The target was a DNA-binding PadR family transcriptional regulator from Streptosporangiales.

Target sequence: MTDQMLSVLSVLLVCAGSEKGRYGQAIAAATALRTGTVYPILIRFERAGWVTSRWEERDDPSESRDSGALRKYYKLTPEGRERARDALTRREEELAKAVSSLRLVLPPGSVLGQ

Starting minibinder sequence: SEDEAIRELAERFQRDVKGGSPHIAKILLKQYRKRIEQLKKQAKEKGIEDTEKFRRYIERLERLAKEMQEELDEIFKKMRKRMEREEGGEEEQ

Backbone model:
Amino acid sequence: MTDQMLSVLSVLLVCAGSEKGRYGQAIAAATALRTGTVYPILIRFERAGWVTSRWEERDDPSESRDSGALRKYYKLTPEGRERARDALTRREEELAKAVSSLRLVLPPGSVLGQ
Amino acid sequence: SEDEAIRELAERFQRDVKGGSPHIAKILLKQYRKRIEQLKKQAKEKGIEDTEKFRRYIERLERLAKEMQEELDEIFKKMRKRMEREEGGEEEQ
């Protein structure tokens, strides 16, 4: 799983409390990724059953945008939420190991220099 | 060397930030802060936490962590503003 895919999952997890979810351009803005990158990721997550989508409904013209601006909202499924948390936890463990492998150690002279 | 490790960390952080992965950079910073705390514990166990050499070392590490945090705070502030505008956000003016 790529870091771009993980970034999309991070945004969707933050939005998981929202009944409506987030539309694709908002996810792109929140990840600093282009929509051409974000939409294929969302499609793949939808095929995997991690994400569902629905079209915005407009039943009040005073609150609506015109038909040319209809939006498709994306949200995590219960399985998708669990999978996203697991993937981010694995990435965090990988980064912990990477930092641990850096030679950020006590300076050699500090043991001798009381 | 510690200078090489610090440079490698800073380069990795910048790669994640510039590559559109600030959420990953945030996790990297969290792990880096944990490593700083581990170094403080090791220094206390060895009785060297009060040496000037160790204090200068930790100050350098913490200064980098502060700079990374400030950069991330600005990035996420801008991203929230962009997301609000895209969802019908309005208070730019």

All structures and effects on binding described here were computed, so they are plausible estimates rather than measurements.

## Variant 1

Ile24Leu/Phe54Leu, in binder helices 2 and 3, greatly reduced predicted binding. Leu24 still met target Asp3 and Leu6 and added Arg91. Leu54, however, only grazed target Leu106, where the phenyl ring had rested, and binder Ile48 lost that leucine too. A loosened hydrophobic cluster may explain the result, though neither swap was tested alone.

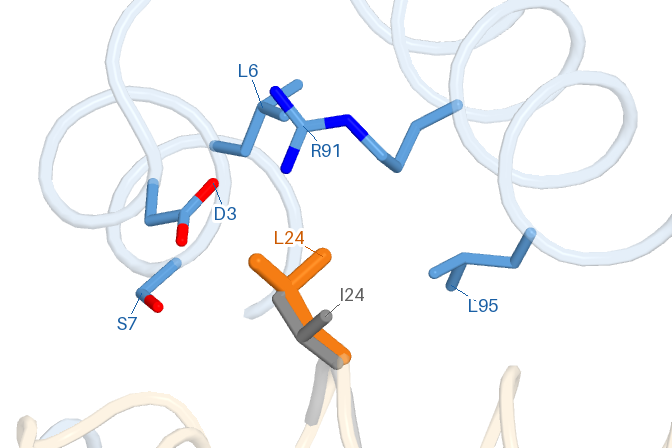
Ile24Leu near target Asp3, Leu6 and Arg91, with the old side chain gray, the new one orange and target residues blue. The close-ups each come from a single predicted structure, whose polar contacts are dashed; the discussion ignores those that don't recur across predictions.

## Variant 2

Predicted binding was sharply reduced by Asp16Pro/Lys53Leu. Asp16 had faced the like charge of target Asp3, and Lys53 had touched target Pro107 and Gly109. The variant could not be placed reliably, so contacts offered no explanation, but proline may have disrupted helix 1.

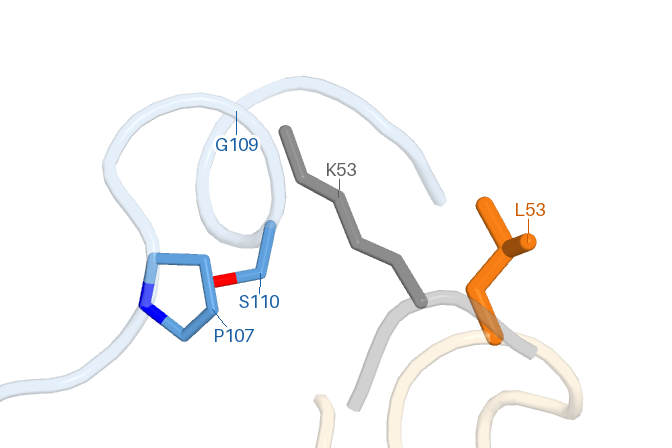
Lys53Leu overlaid on the earlier pose, beside target Pro107, Gly109 and Ser110.

## Variant 3

Glu87Asp, in helix 3, left predicted binding essentially unchanged. The shorter acid gave up a salt bridge to target Arg22 and a backbone hydrogen bond to target Tyr23, suggesting that these were dispensable.

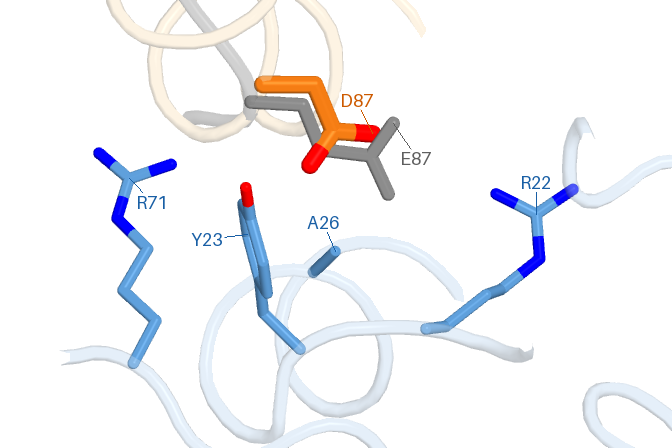
Glu87Asp beside target Arg22, Tyr23 and Ala26.

## Variant 4

With Gln31Asn/Leu39Met/Glu87Val, predicted binding was reduced. Gln31 had hydrogen-bonded to target Glu92 and lain against Leu95, Ala96 and Val99, of which the shorter asparagine reached only Val99. Met39 kept target Leu104 but lost Val105, and Val87 made no lasting contact. Any of these losses could have contributed.

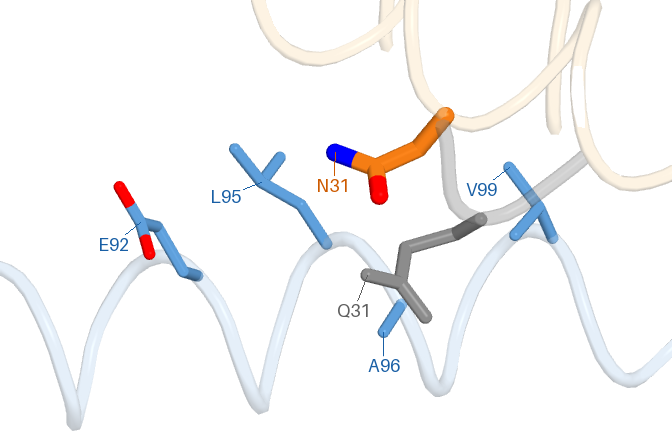
Gln31Asn with target Glu92, Leu95, Ala96 and Val99.

## Variant 5

Tyr32Glu/Glu86Asp strongly reduced predicted binding. Glu32 lacked the ring that had covered target Leu104, and Asp86 lost backbone hydrogen bonds to target Tyr23 and Arg71. Bringing a carboxylate near nonpolar target Val99 was probably also costly, since charged groups resist shedding water.

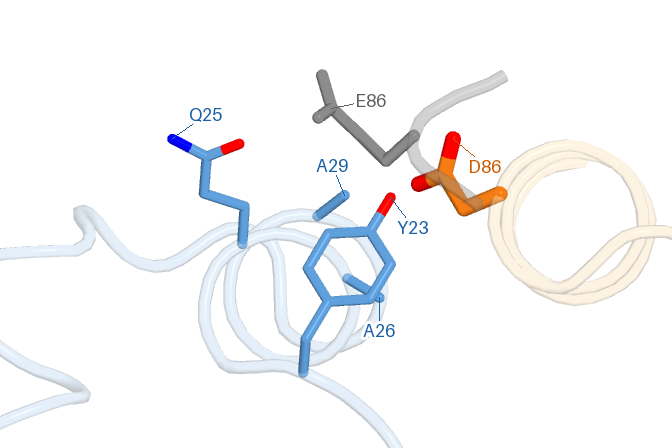
Glu86Asp near target Tyr23, Gln25, Ala26 and Ala29.

## Variant 6

Asp3Glu/Asp16Phe/Met79Ile improved predicted binding and became the parent sequence for subsequent swaps. In helix 1, Phe16 replaced an acid close to target Asp3 with a ring against target Leu95, plausibly trading repulsion for hydrophobic contact. In helix 3, Ile79 kept target Ala30 and exchanged Thr31 for Ala32, while binder Arg82 gained target Ala29. Binder position 3 stayed out of the interface. The swaps' individual contributions were not separated.

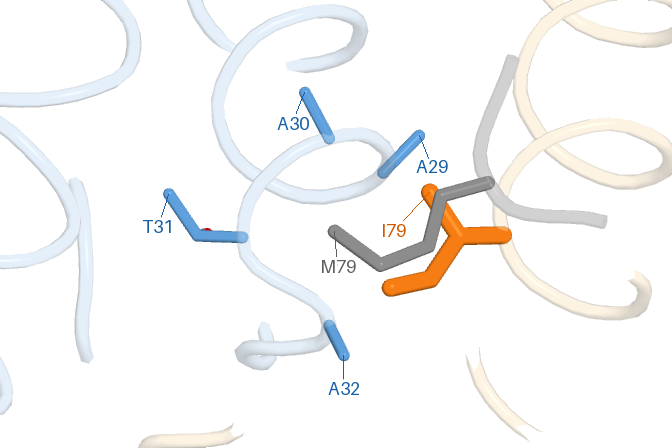
Met79Ile beside target Ala29, Ala30, Thr31 and Ala32.

## Variant 7

Predicted binding was greatly reduced with Ala5Arg/His23Gln/Leu28Tyr. Arg5 lost the alanine's contacts with target Leu102 and Leu104, Gln23 lacked the histidine's hydrogen bond to the target Ala30 backbone, and Tyr28 merely brushed target Leu88. The binder adopted a different pose, perhaps because the bulkier side chains no longer fitted.

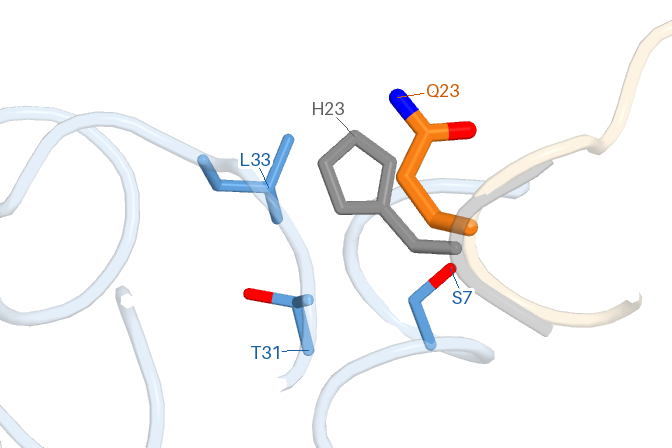
His23Gln near target Ser7, Thr31 and Leu33, with the old binder overlaid on the new pose.

## Variant 8

Ile27Asn alone reduced predicted binding severely. Ile27, in helix 2, had nestled against target Glu92 and Leu95, and no dependable arrangement emerged without it. A polar amide was presumably a poor substitute for its hydrocarbon surface.

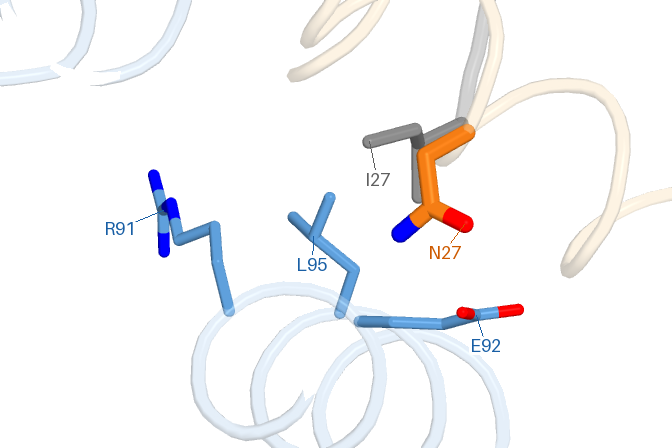
Ile27Asn overlaid on the earlier pose, beside target Arg91, Glu92 and Leu95.

## Variant 9

The helix 2 swaps Lys30Met/Ala43Arg reduced predicted binding. Methionine still touched target Glu92 but could not form lysine's salt bridge. Arg43, like the alanine, only skimmed target Leu106, yet binder Lys46 and Ile48 lost hold of that leucine. Either the missing charge pair or the disturbed packing could have been responsible.

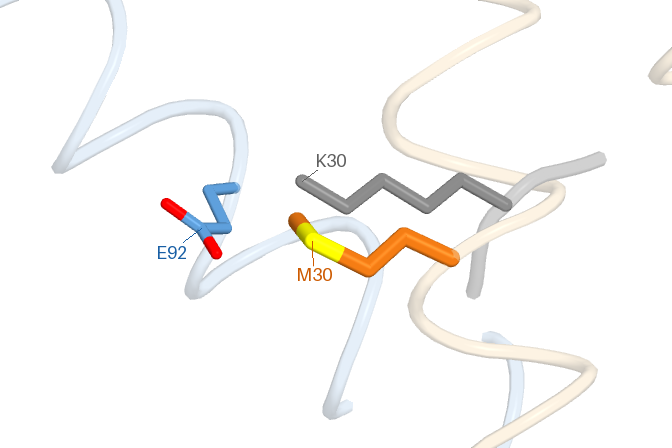
Lys30Met beside target Glu92.

## Variant 10

After Arg33Gln, predicted binding was about the same. Neither side chain at this helix 2 position engaged the target steadily, and the swap was not kept.

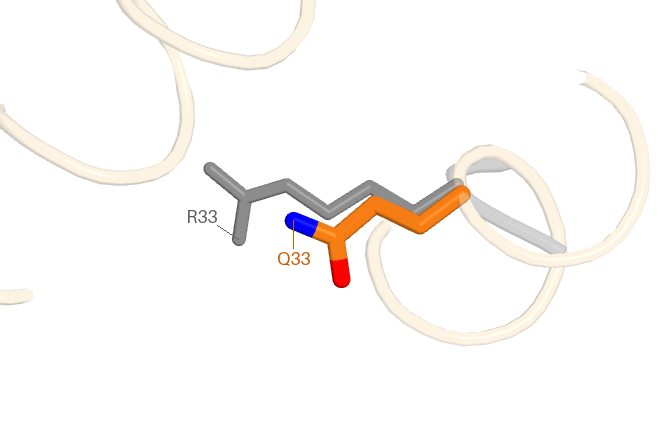
Arg33Gln, with no target residue near enough to draw.

## Variant 11

Predicted binding was improved by Ser21Leu/Tyr32Phe, which became the new parent sequence. In the loop before helix 2, leucine settled against target Asp3 and Gln4, which serine had scarcely reached. Phe32 retained target Leu104 without the hydroxyl. The added loop contact may have helped, outweighing the loss of target Leu6 by binder Ile24 and of target Ala32 by binder Ile79.

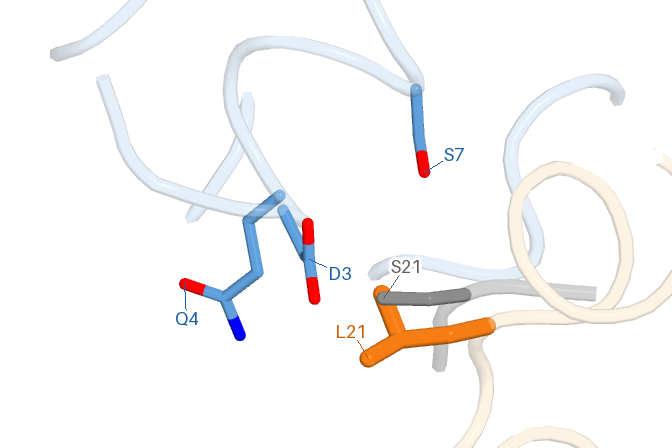
Ser21Leu with target Asp3, Gln4 and Ser7.

## Variant 12

Leu28Ile, in helix 2, greatly reduced predicted binding. Ile28 itself still touched target Leu95, but binder Phe16 and Gln31 no longer did. Moving the side chain's branch closer to the backbone apparently upset its neighbors' fit, despite similar size and hydrophobicity.

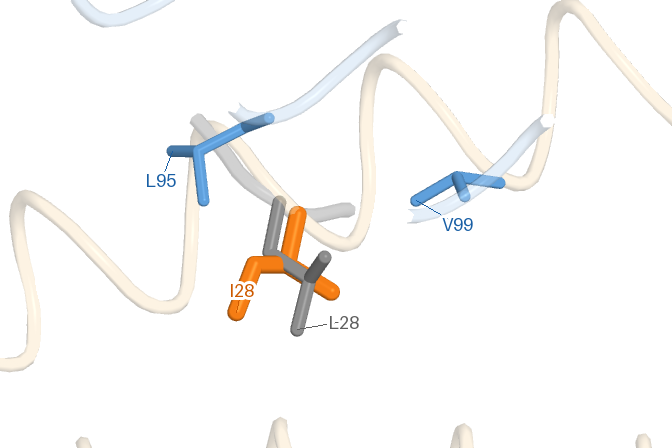
Leu28Ile beside target Leu95 and Val99.

## Variant 13

With Ile27Gly/Met83Glu, predicted binding was sharply reduced. Glycine surrendered nearly all contact with target Glu92 and Leu95 and may have destabilized helix 2. In helix 3, Met83 had touched target Arg22, Ala29 and Ala30, whereas glutamate kept only Ala30.

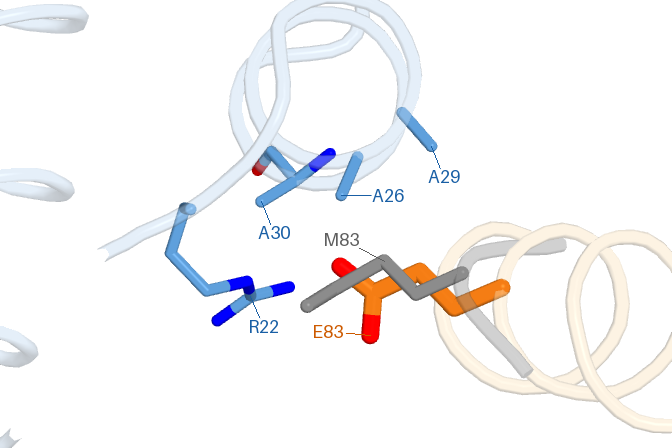
Met83Glu near target Arg22, Ala26, Ala29 and Ala30.

## Variant 14

Phe32Tyr/Met83Glu left predicted binding roughly unchanged and was not carried forward. Tyr32 held target Leu104, while Glu83 this time formed a salt bridge with target Arg22 and kept Ala29 and Ala30. This tolerance of Glu83 pointed to Gly27 as the likelier cause of the preceding loss.

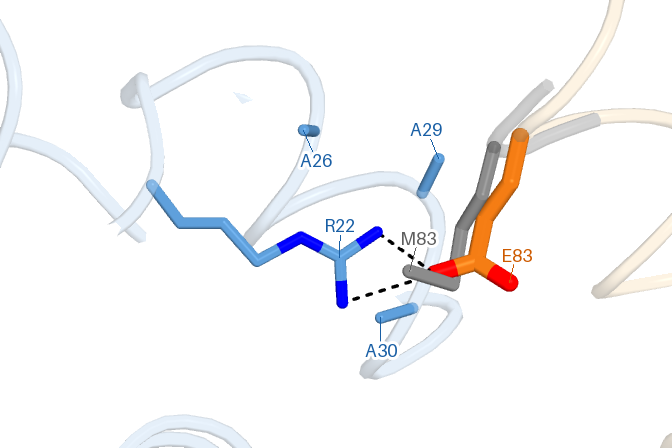
Met83Glu with target Arg22, Ala26, Ala29 and Ala30.

## Variant 15

His23Asn/Arg35Trp/Lys53Val reduced predicted binding by a wide margin. Asn23 hydrogen-bonded to target Ser10 but left Val11, Ala30 and Thr31. Trp35 kept target Val99 without arginine's hydrogen bond to the Leu104 backbone, and Val53 traded target Pro107 and Ser110 for Leu112. Binder Leu39 and Tyr57 also lost contacts along this target loop, so the damage may have had several sources.

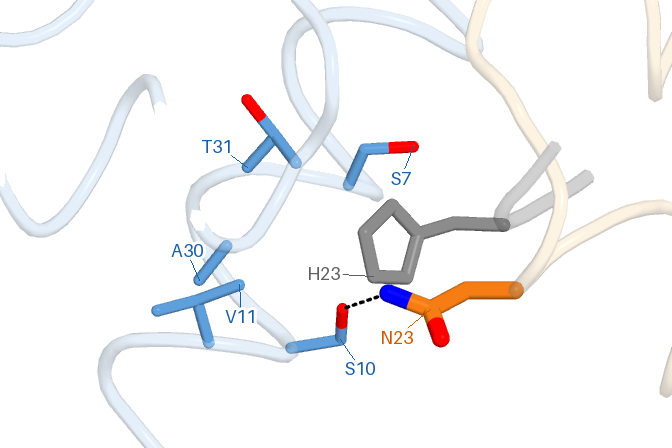
His23Asn among target Ser10, Val11, Ala30 and Thr31.

## Variant 16

Leu9Val, in helix 1, improved predicted binding and entered the parent sequence. The smaller valine kept target Leu102 and added Val99. Binder Glu2 gained target Val105, binder Phe32 met target Leu102, and binder Arg35 hydrogen-bonded to the target Ser100 backbone, while binder Ala5 and Glu8 gave up loop contacts. Trimming the side chain seemingly let the target loop settle differently.

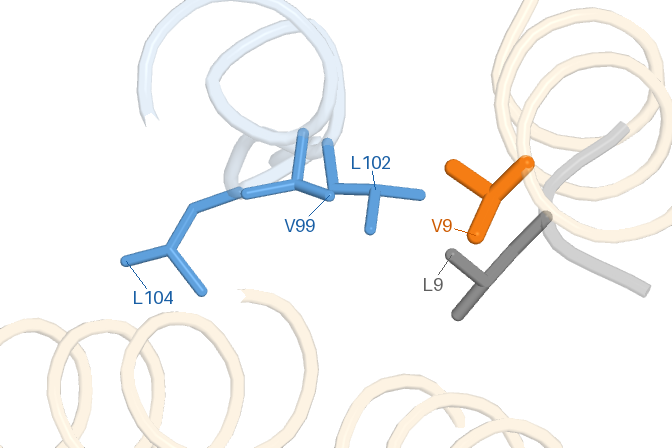
Leu9Val beside target Val99, Leu102 and Leu104.

## Variant 17

Predicted binding was practically unchanged by Glu2Met/Glu91Thr, and the parent sequence stood. Methionine touched target Val105 as glutamate had, suggesting that charge mattered little there. In the binder's tail, Thr91 lost only a glancing contact with target Arg71.

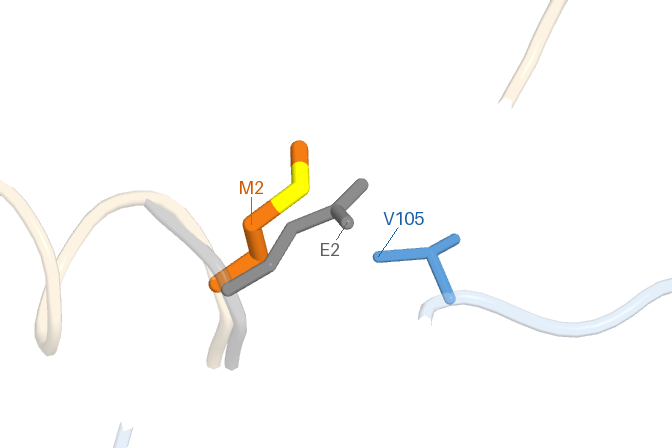
Glu2Met beside target Val105.

## Variant 18

Gln31Tyr strongly reduced predicted binding. Tyrosine hydrogen-bonded to target Glu92 and reached Val99, but both it and binder Leu28 lost target Leu95. Binder Phe32 also shifted from target Leu102 back to Leu104. The large ring probably disturbed more packing than its new contacts repaid.

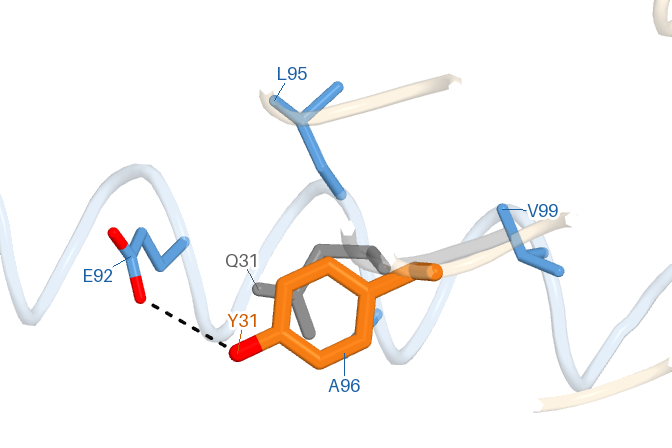
Gln31Tyr with target Glu92, Leu95, Ala96 and Val99.

## What the predictions favored

The best design was variant 16, carrying Asp3Glu/Leu9Val/Asp16Phe/Ser21Leu/Tyr32Phe/Met79Ile, with predicted binding greatly improved over the start.

Final sequence: SEEEAIREVAERFQRFVKGGLPHIAKILLKQFRKRIEQLKKQAKEKGIEDTEKFRRYIERLERLAKEMQEELDEIFKKIRKRMEREEGGEEEQ

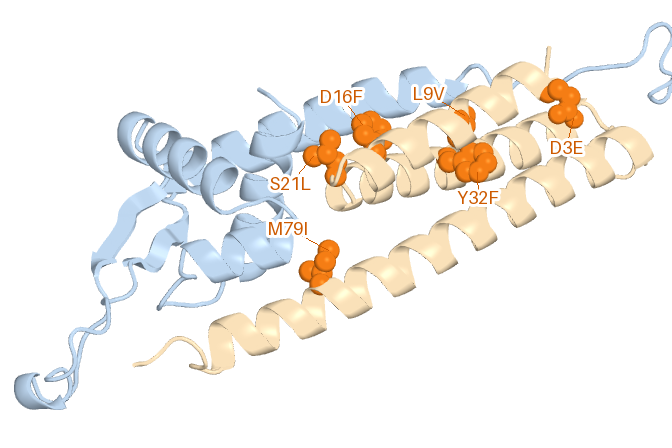
The final complex, with the target pale blue, the binder pale orange and side chains that differ from the start as orange spheres.

The predictions favored a close fit around target Leu95, supplied by the binder's nonpolar Phe16, Ile27 and Leu28 together with Gln31, and flanked by binder Lys30 pairing with target Glu92. Along target Val99 to Leu106, they favored a compact valine at binder position 9, in designs that retained aromatic rings at 32, 54 and 57, leucine at 39 and a backbone-bonding arginine at 35. Toward the target's N-terminal helices, the best design presented nonpolar Leu21 and Ile79 and hydrogen-bonding His23, though these positions were varied only alongside others.

Binder positions 2, 33, 83, 87 and 91 appeared more forgiving. The clearest things to avoid were a small or polar residue at 27, altered branching at 28 and a bulky ring at 31. Combined swaps also cautioned against proline at 16 and an acid at 32.